# Designing a minibinder against ribonuclease VapC

Target, ribonuclease VapC from the Terrabacteria group: MTYLFDTDRAADWLNGRADARQLVTRLLPTGIAISAVSYAEIVEGILGGRDPAREEEGFQTFLRAIPVLGIDAAIARRTGELRLDLRRRGLGVNHRALDLFVAATALEHGLTLVTRNTRHYRDVPGLTLYQDA

Starting binder: SDDALLGMSAESLAVVIRFLVRLLLQVPRDNDGDDDDDDDDKEIKRLSRLIVFFERFYRKKRDRERRRS

A model of the two together, with the target as the first chain:
Amino acid sequence: MTYLFDTDRAADWLNGRADARQLVTRLLPTGIAISAVSYAEIVEGILGGRDPAREEEGFQTFLRAIPVLGIDAAIARRTGELRLDLRRRGLGVNHRALDLFVAATALEHGLTLVTRNTRHYRDVPGLTLYQDA
Amino acid sequence: SDDALLGMSAESLAVVIRFLVRLLLQVPRDNDGDDDDDDDDKEIKRLSRLIVFFERFYRKKRDRERRRS
């Protein structure tokens, strides 16, 4: 297991973007996961979307190859430690609380985070971001 | 599959929910009443939605665990 997709990259695949499908094809052999945060956000988007039954089927296909990493006390503790470290450096945390939770998941599992929103993660110590270019 | 999320204990979900509630309470919103920061509003909505989602999942997991006991 090497890569953690955040919500935006997983949603790009589910929305049928060609670049997202190429990215998954390229990265899947080394292992892709999503966090429980992303799972919840994707399910909410599906249930509020235009064709929930069809979108749910696509998500179940995605999940056959891509596991969901559960949430536990260790990840919650890691998130708290990360937030404290960033605040001591004078950096904002509350505008990106869920992104920092995703970052803590990647750090706890030793994964490379795959995201479009690199601005929210570049200052996270020890976090490896996938470079798509 | 849903089994990865269903494998989480009700206790672990309760910890996550309490943590998310703490995060929600830390997002600024009681400045002068003119606090229109779009990032803060979006984060409040995102956190609130996830708390509701995990509370529903917690109830399902707790009910399943009670049926086994």

All structures and binding outcomes here are predictions, with no experimental measurements behind them.

## The Tyr39 patch and the surface around Phe101

The first variant was L20V+F53M. Binder Leu20 had only grazed target Leu98, while binder Phe53 lay against target Tyr39, Ala40 and Val43. The pair was predicted to be detrimental to binding, so the starting design remained the parent, the best design so far. No reliable complex emerged. Losing the broad aromatic face at position 53 may have been the cost, though neither swap was tested alone.

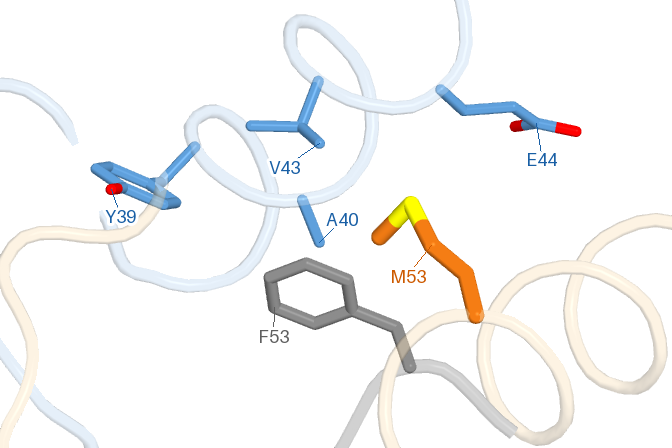
F53M beside target Tyr39, Ala40 and Val43, with the old side chain gray, the new one orange and target residues blue. Each close-up shows one of several predicted models, with close polar atoms joined by dashes; the discussion ignores those that don't recur across predictions.

D2I+L5W changed the binder's first helix, where Asp2 hydrogen-bonded to target Tyr39 and Leu5 touched target Ala36, Tyr39 and Val68. The modelled interaction kept roughly the strength of the parent, which stayed in place. Ile2 reached target Val43, Ile46, Leu47 and Glu56, and its backbone bonded to Tyr39 and Glu56. Trp5 hardly met the target, while binder Leu6 moved onto Tyr39. Gains and losses may have cancelled.

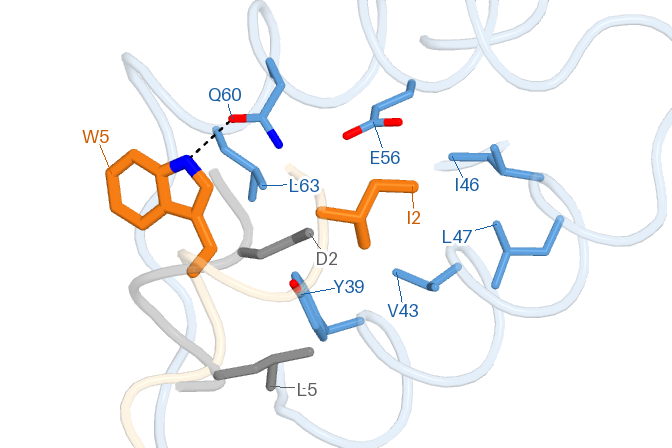
D2I+L5W near target Tyr39, Val43, Ile46, Leu47 and Glu56, with the old binder overlaid on the new pose.

F19M+R49K replaced a ring resting on target Thr79 and Phe101 and an arginine paired with target Glu44. The computed result was near parity, and neither swap was kept. Met19 held both contacts and added target Ala76, and Lys49 preserved the salt bridge. Each site apparently accepted a side chain of similar chemistry.

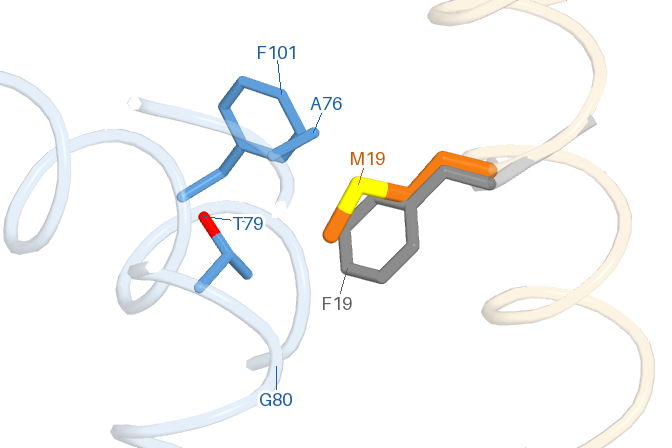
F19M among target Ala76, Thr79 and Phe101.

## Arg83, the Asn94 loop and Leu98

Next came L23Q+Q26S+L50V. Binder Leu23 had touched target Arg83 and Ala97, Gln26 had hydrogen-bonded to target Arg83 and Asn94, and Leu50 had sat on target Val37, Glu41 and Leu98. Following these swaps, the predicted complex was more stable, and the variant became the parent. Gln23 took over the hydrogen bond to Arg83, Ser26 kept the backbone bond to Asn94, and Val50 traded Val37 for target Ala40. Binder Leu6 and Leu47 also gained packing, so the benefit may have come from a better overall fit.

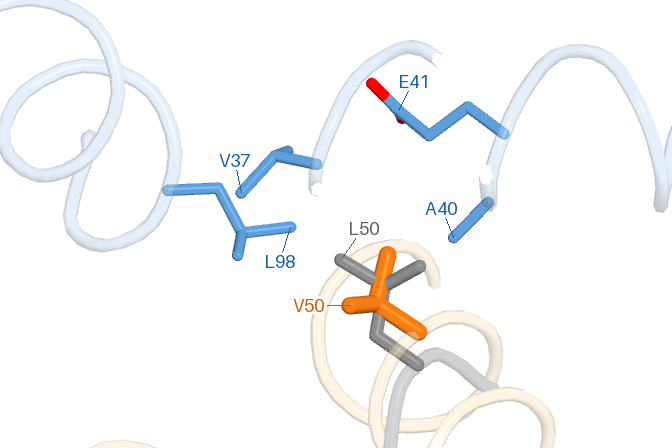
L50V against target Val37, Ala40, Glu41 and Leu98.

P28I+D40L+V50L reversed the swap at position 50 and changed two peripheral residues: Pro28 had brushed target Asn94, and Asp40 target Asn94 and His95. This variant was expected to bind about as tightly as the parent and was not adopted. Ile28 made no lasting contact, Leu40 settled on Asn94 and His95, and Leu50 regained target Val37. Position 50 seemed to tolerate either aliphatic side chain.

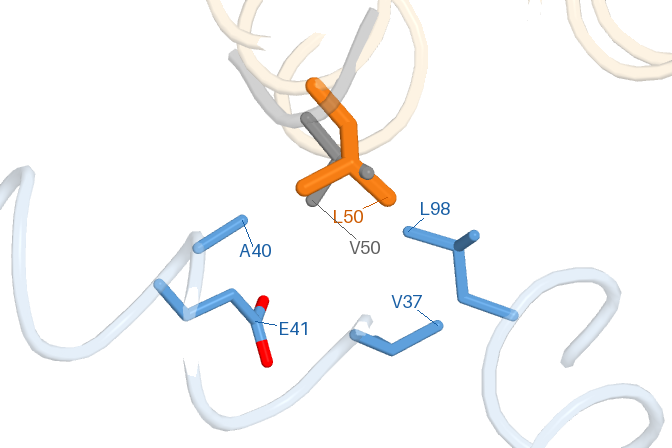
V50L facing target Val37, Ala40, Glu41 and Leu98.

## The acidic pair Glu41 and Asp99

In P28L+R46F, the proline changed together with binder Arg46, which formed salt bridges to target Glu41 and Asp99 and leaned on target Leu98. For predicted binding, the combination was strongly detrimental, and it was dropped. The binder could not be placed with confidence. A phenyl ring cannot balance two carboxylates, which probably mattered more than the lightly engaged proline.

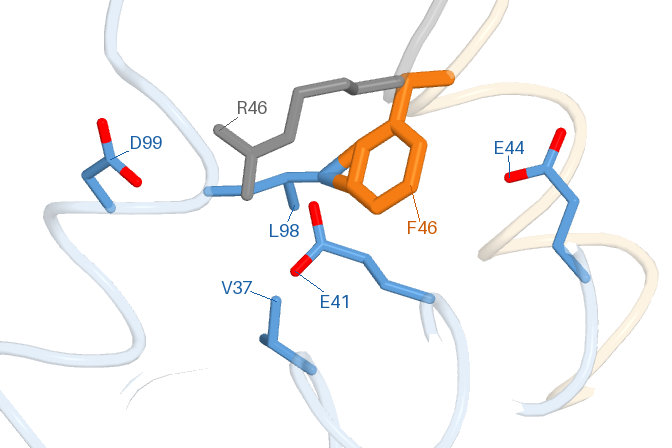
R46F near target Glu41, Leu98 and Asp99.

F19K+P28L+R46M altered the same two positions and binder Phe19, the neighbour of target Thr79 and Phe101. The modelled interaction lost much of its strength against the parent, leaving no trustworthy pose or swap to keep. Methionine is long and flexible like arginine but lacks its charge. Lys19 may have added a second penalty by bringing a charge to a largely nonpolar site.

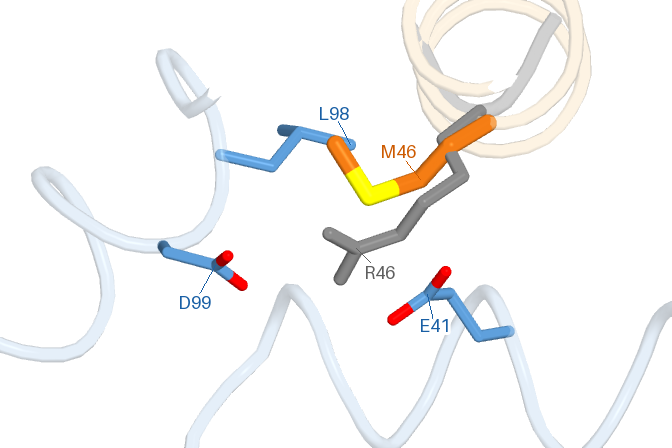
R46M by target Glu41, Leu98 and Asp99, with the variant overlaid on the parent's pose.

## The nonpolar surface around Ala40 and Ile71

L47E+F53L+F54Y changed the binder's third helix. Leu47 had covered target Ala97 and Leu98, Phe53 the target's Tyr39 patch, and Phe54 target Ala36 and Ile71. The computed result was a large loss of binding relative to the parent, which was retained. The new contacts were uncertain. Burying a carboxylate or hydroxyl without a partner is costly, and Leu53 offered less surface, so any of the three could have contributed.

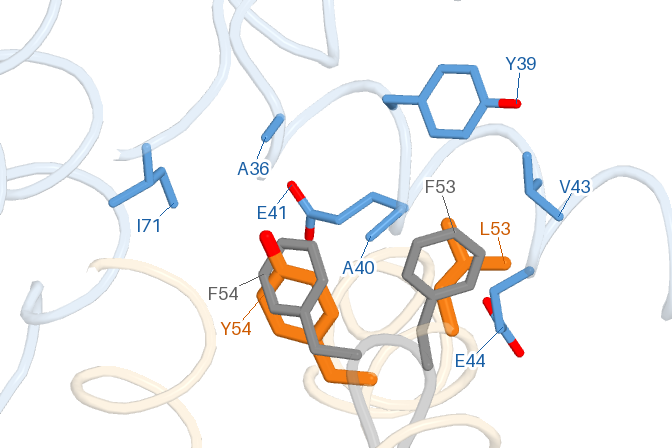
F53L+F54Y near target Ala36, Tyr39, Ala40, Val43 and Ile71, overlaid on the parent's pose.

Before S12V+V16Q+Q23F, binder Ser12 had skimmed target Ile71, Val16 had pressed against it, and Gln23 had bonded to target Arg83. Following the swaps, the predicted complex was far less stable, and they were discarded. With no dependable structure, one plausible cause was the polar Gln16 facing the hydrocarbon side chain of Ile71.

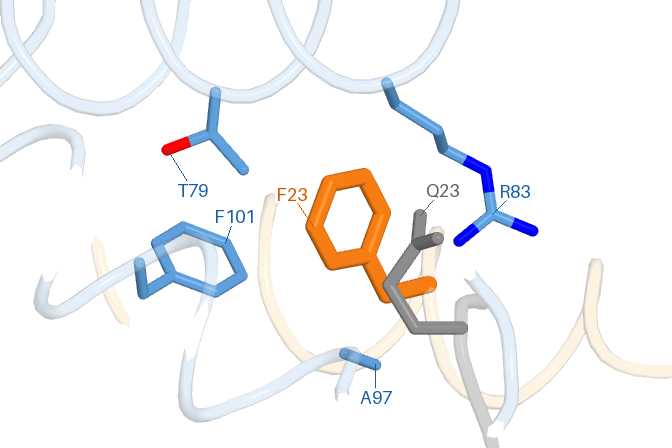
Q23F among target Thr79, Arg83, Ala97 and Phe101.

## The stretch from Asn94 to Leu98

F19M+E43Q revisited the contact with target Thr79 and Phe101 and changed binder Glu43, which lay along target His95, Arg96 and Ala97 and bonded to the backbone of Ala97 and Leu98. The variant was expected to bind more tightly and became the parent. Met19 again added target Ala76, while Gln43 bonded to the backbone of target Asn94 and His95. A neutral amide may be easier to bury here than a carboxylate. The earlier tie involving F19M pointed toward E43Q without isolating it. Some contacts also disappeared, including binder Gln23's hydrogen bond to target Arg83 and binder Asp39's salt bridge to target Arg119.

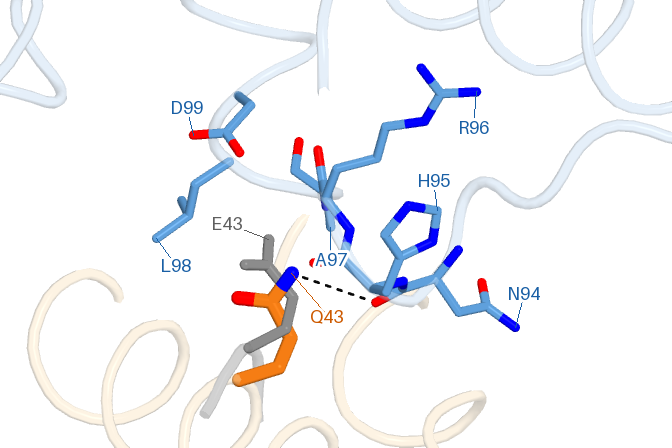
E43Q along target Asn94, His95, Arg96, Ala97 and Leu98.

M8E+V16P+Q43D replaced that glutamine along with binder Met8, which touched target Gly70 and Ile71, and Val16, which shared Ile71. The set was predicted to be highly detrimental and was rejected, with no credible pose. Proline could have disrupted the second helix, and the two new acids may have been costly to remove from water.

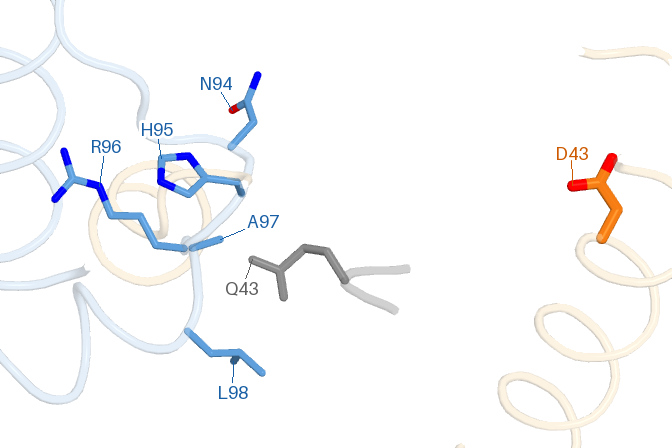
Q43D beside target Asn94 through Leu98, overlaid on the parent's pose.

## The Tyr39 helix and its surroundings

D2K+R46Y changed binder Asp2, still bonded to target Tyr39, and Arg46, still bridging target Glu41 and Asp99. The modelled interaction was far weaker than the parent's, and the pair was set aside. No binding mode was well defined. Like phenylalanine and methionine, tyrosine removed the positive charge at position 46, a likely common cause, although each came with other swaps.

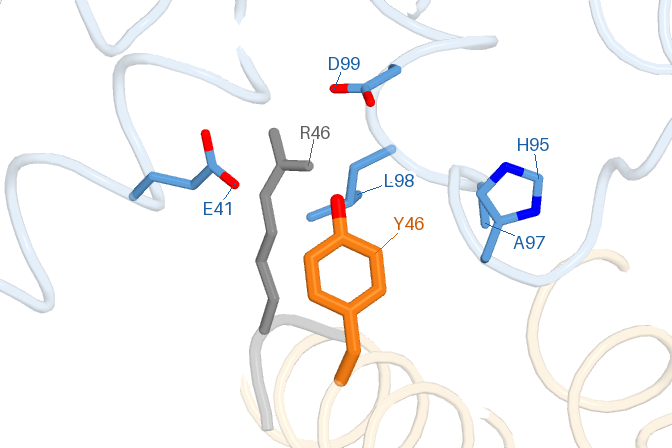
R46Y near target Glu41, Leu98 and Asp99.

D2F+M8S+F53L involved the binder's contacts with target Tyr39 (Asp2), Gly70 and Ile71 (Met8), and Tyr39, Ala40 and Val43 (Phe53). Computed binding showed a large loss, so the parent stood. Neither Phe2 nor Ser8 stayed in touch with the target, and Leu53 reached only target Ala40 and Glu44. Binder Leu6 also left Tyr39. Uncovering that tyrosine and giving up the methionine's packing probably both hurt.

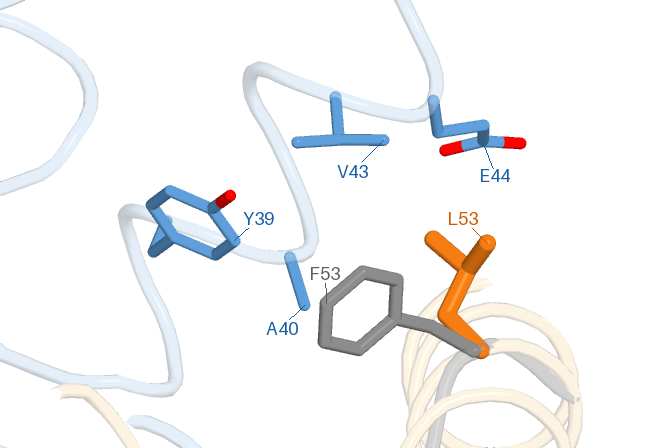
F53L beside target Tyr39, Ala40, Val43 and Glu44.

D2M+V16Y+Q23L replaced the binder's Asp2 on target Tyr39, Val16 on target Ile71, and Gln23 on target Arg83 and Ala97. The predicted complex became much less stable, and the swaps were not kept. Its geometry was unresolved. Leu23 had been accommodated in the starting design and Asp2 had once been replaced without net loss, so crowding by the bulky Tyr16 was a reasonable suspect.

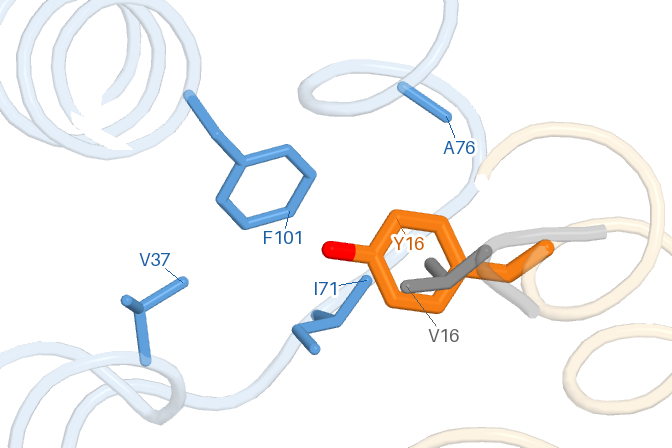
V16Y among target Val37, Ile71, Ala76 and Phe101.

## Arg83, His95 and Arg119

In Q23Y+Q43M+R49K, the outgoing binder residues had contacted target Arg83 and Ala97 (Gln23), the Asn94 and His95 backbone (Gln43), and Glu44 (Arg49). Tighter binding than the parent's was expected, and all three swaps were carried forward. Tyr23 lay against target Arg83 and Phe101, Met43 stretched along target His95 through Leu98, and Lys49 stayed on Glu44. Binder Asp39 regained its salt bridge to target Arg119. Broader packing plausibly outweighed the lost hydrogen bonds.

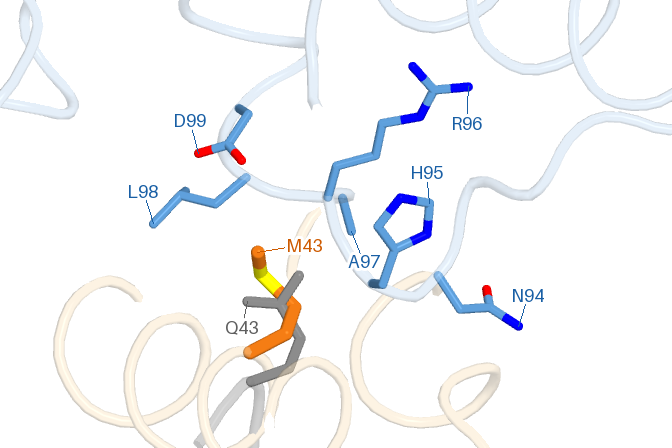
Q43M along target His95, Arg96, Ala97 and Leu98.

D39E+D40L lengthened the acid paired with target Arg119 and replaced binder Asp40, which was only loosely engaged with target Asn94 and His95. For predicted binding, the pair was severely detrimental, and the parent was kept. Glu39 retained the salt bridge and Leu40 met Asn94, while the distant binder residues Asp2, Leu6 and Met8 lost some packing. The local contacts did not explain so large a drop.

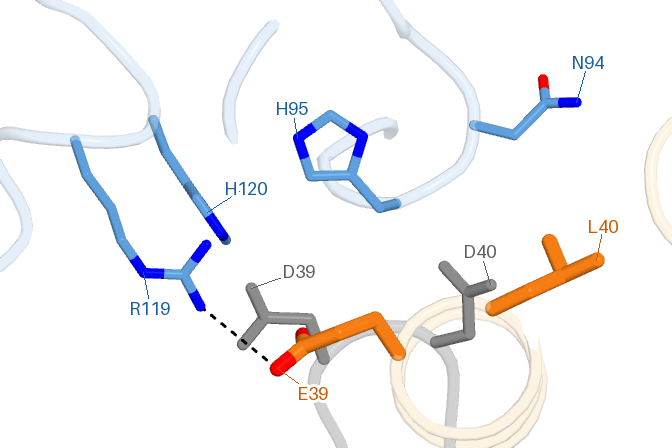
D39E+D40L near target Asn94, His95, Arg119 and His120.

## The whole interface

The best design carried F19M+L23Y+Q26S+E43M+R49K+L50V and was predicted to bind far better than the start, with a confidently modelled interface.

Final binder: SDDALLGMSAESLAVVIRMLVRYLLSVPRDNDGDDDDDDDDKMIKRLSKVIVFFERFYRKKRDRERRRS

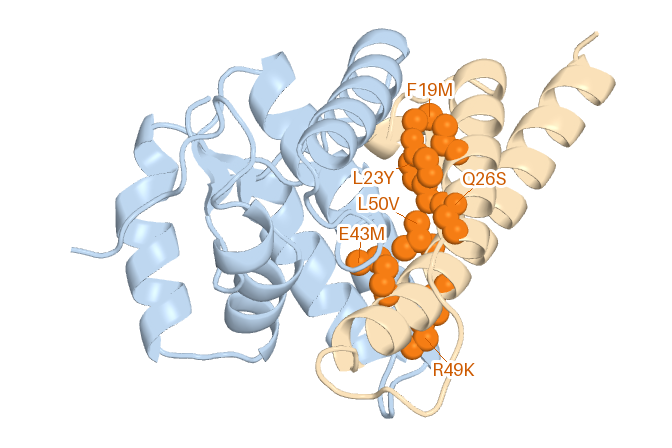
The final complex, with the target pale blue, the binder pale orange and side chains that differ from the start as orange spheres.

The predictions favored a broad nonpolar binder face with a positive charge, Arg46, at target Glu41 and Asp99. Because swaps always came in groups, the preferences at single positions are inferences. Binder Phe53, Leu5 and Leu6 covered target Tyr39, binder Phe54 covered target Ala36, and Met8 and a compact Val16 suited target Ile71. Aliphatic residues at binder positions 47 and 50 fitted target Leu98, and either methionine or phenylalanine at 19 fitted target Phe101. The best combination also placed tyrosine at 23 against target Arg83, an uncharged methionine at 43 along the target's His95 loop, and aspartate at 39 by target Arg119. Either lysine or arginine served at 49, opposite target Glu44.

The predictions disfavored combinations that removed binder Arg46 or the Phe53 ring, made position 16 polar, bulky or helix-breaking, or put charged or polar residues at the nonpolar positions 8, 19 and 47.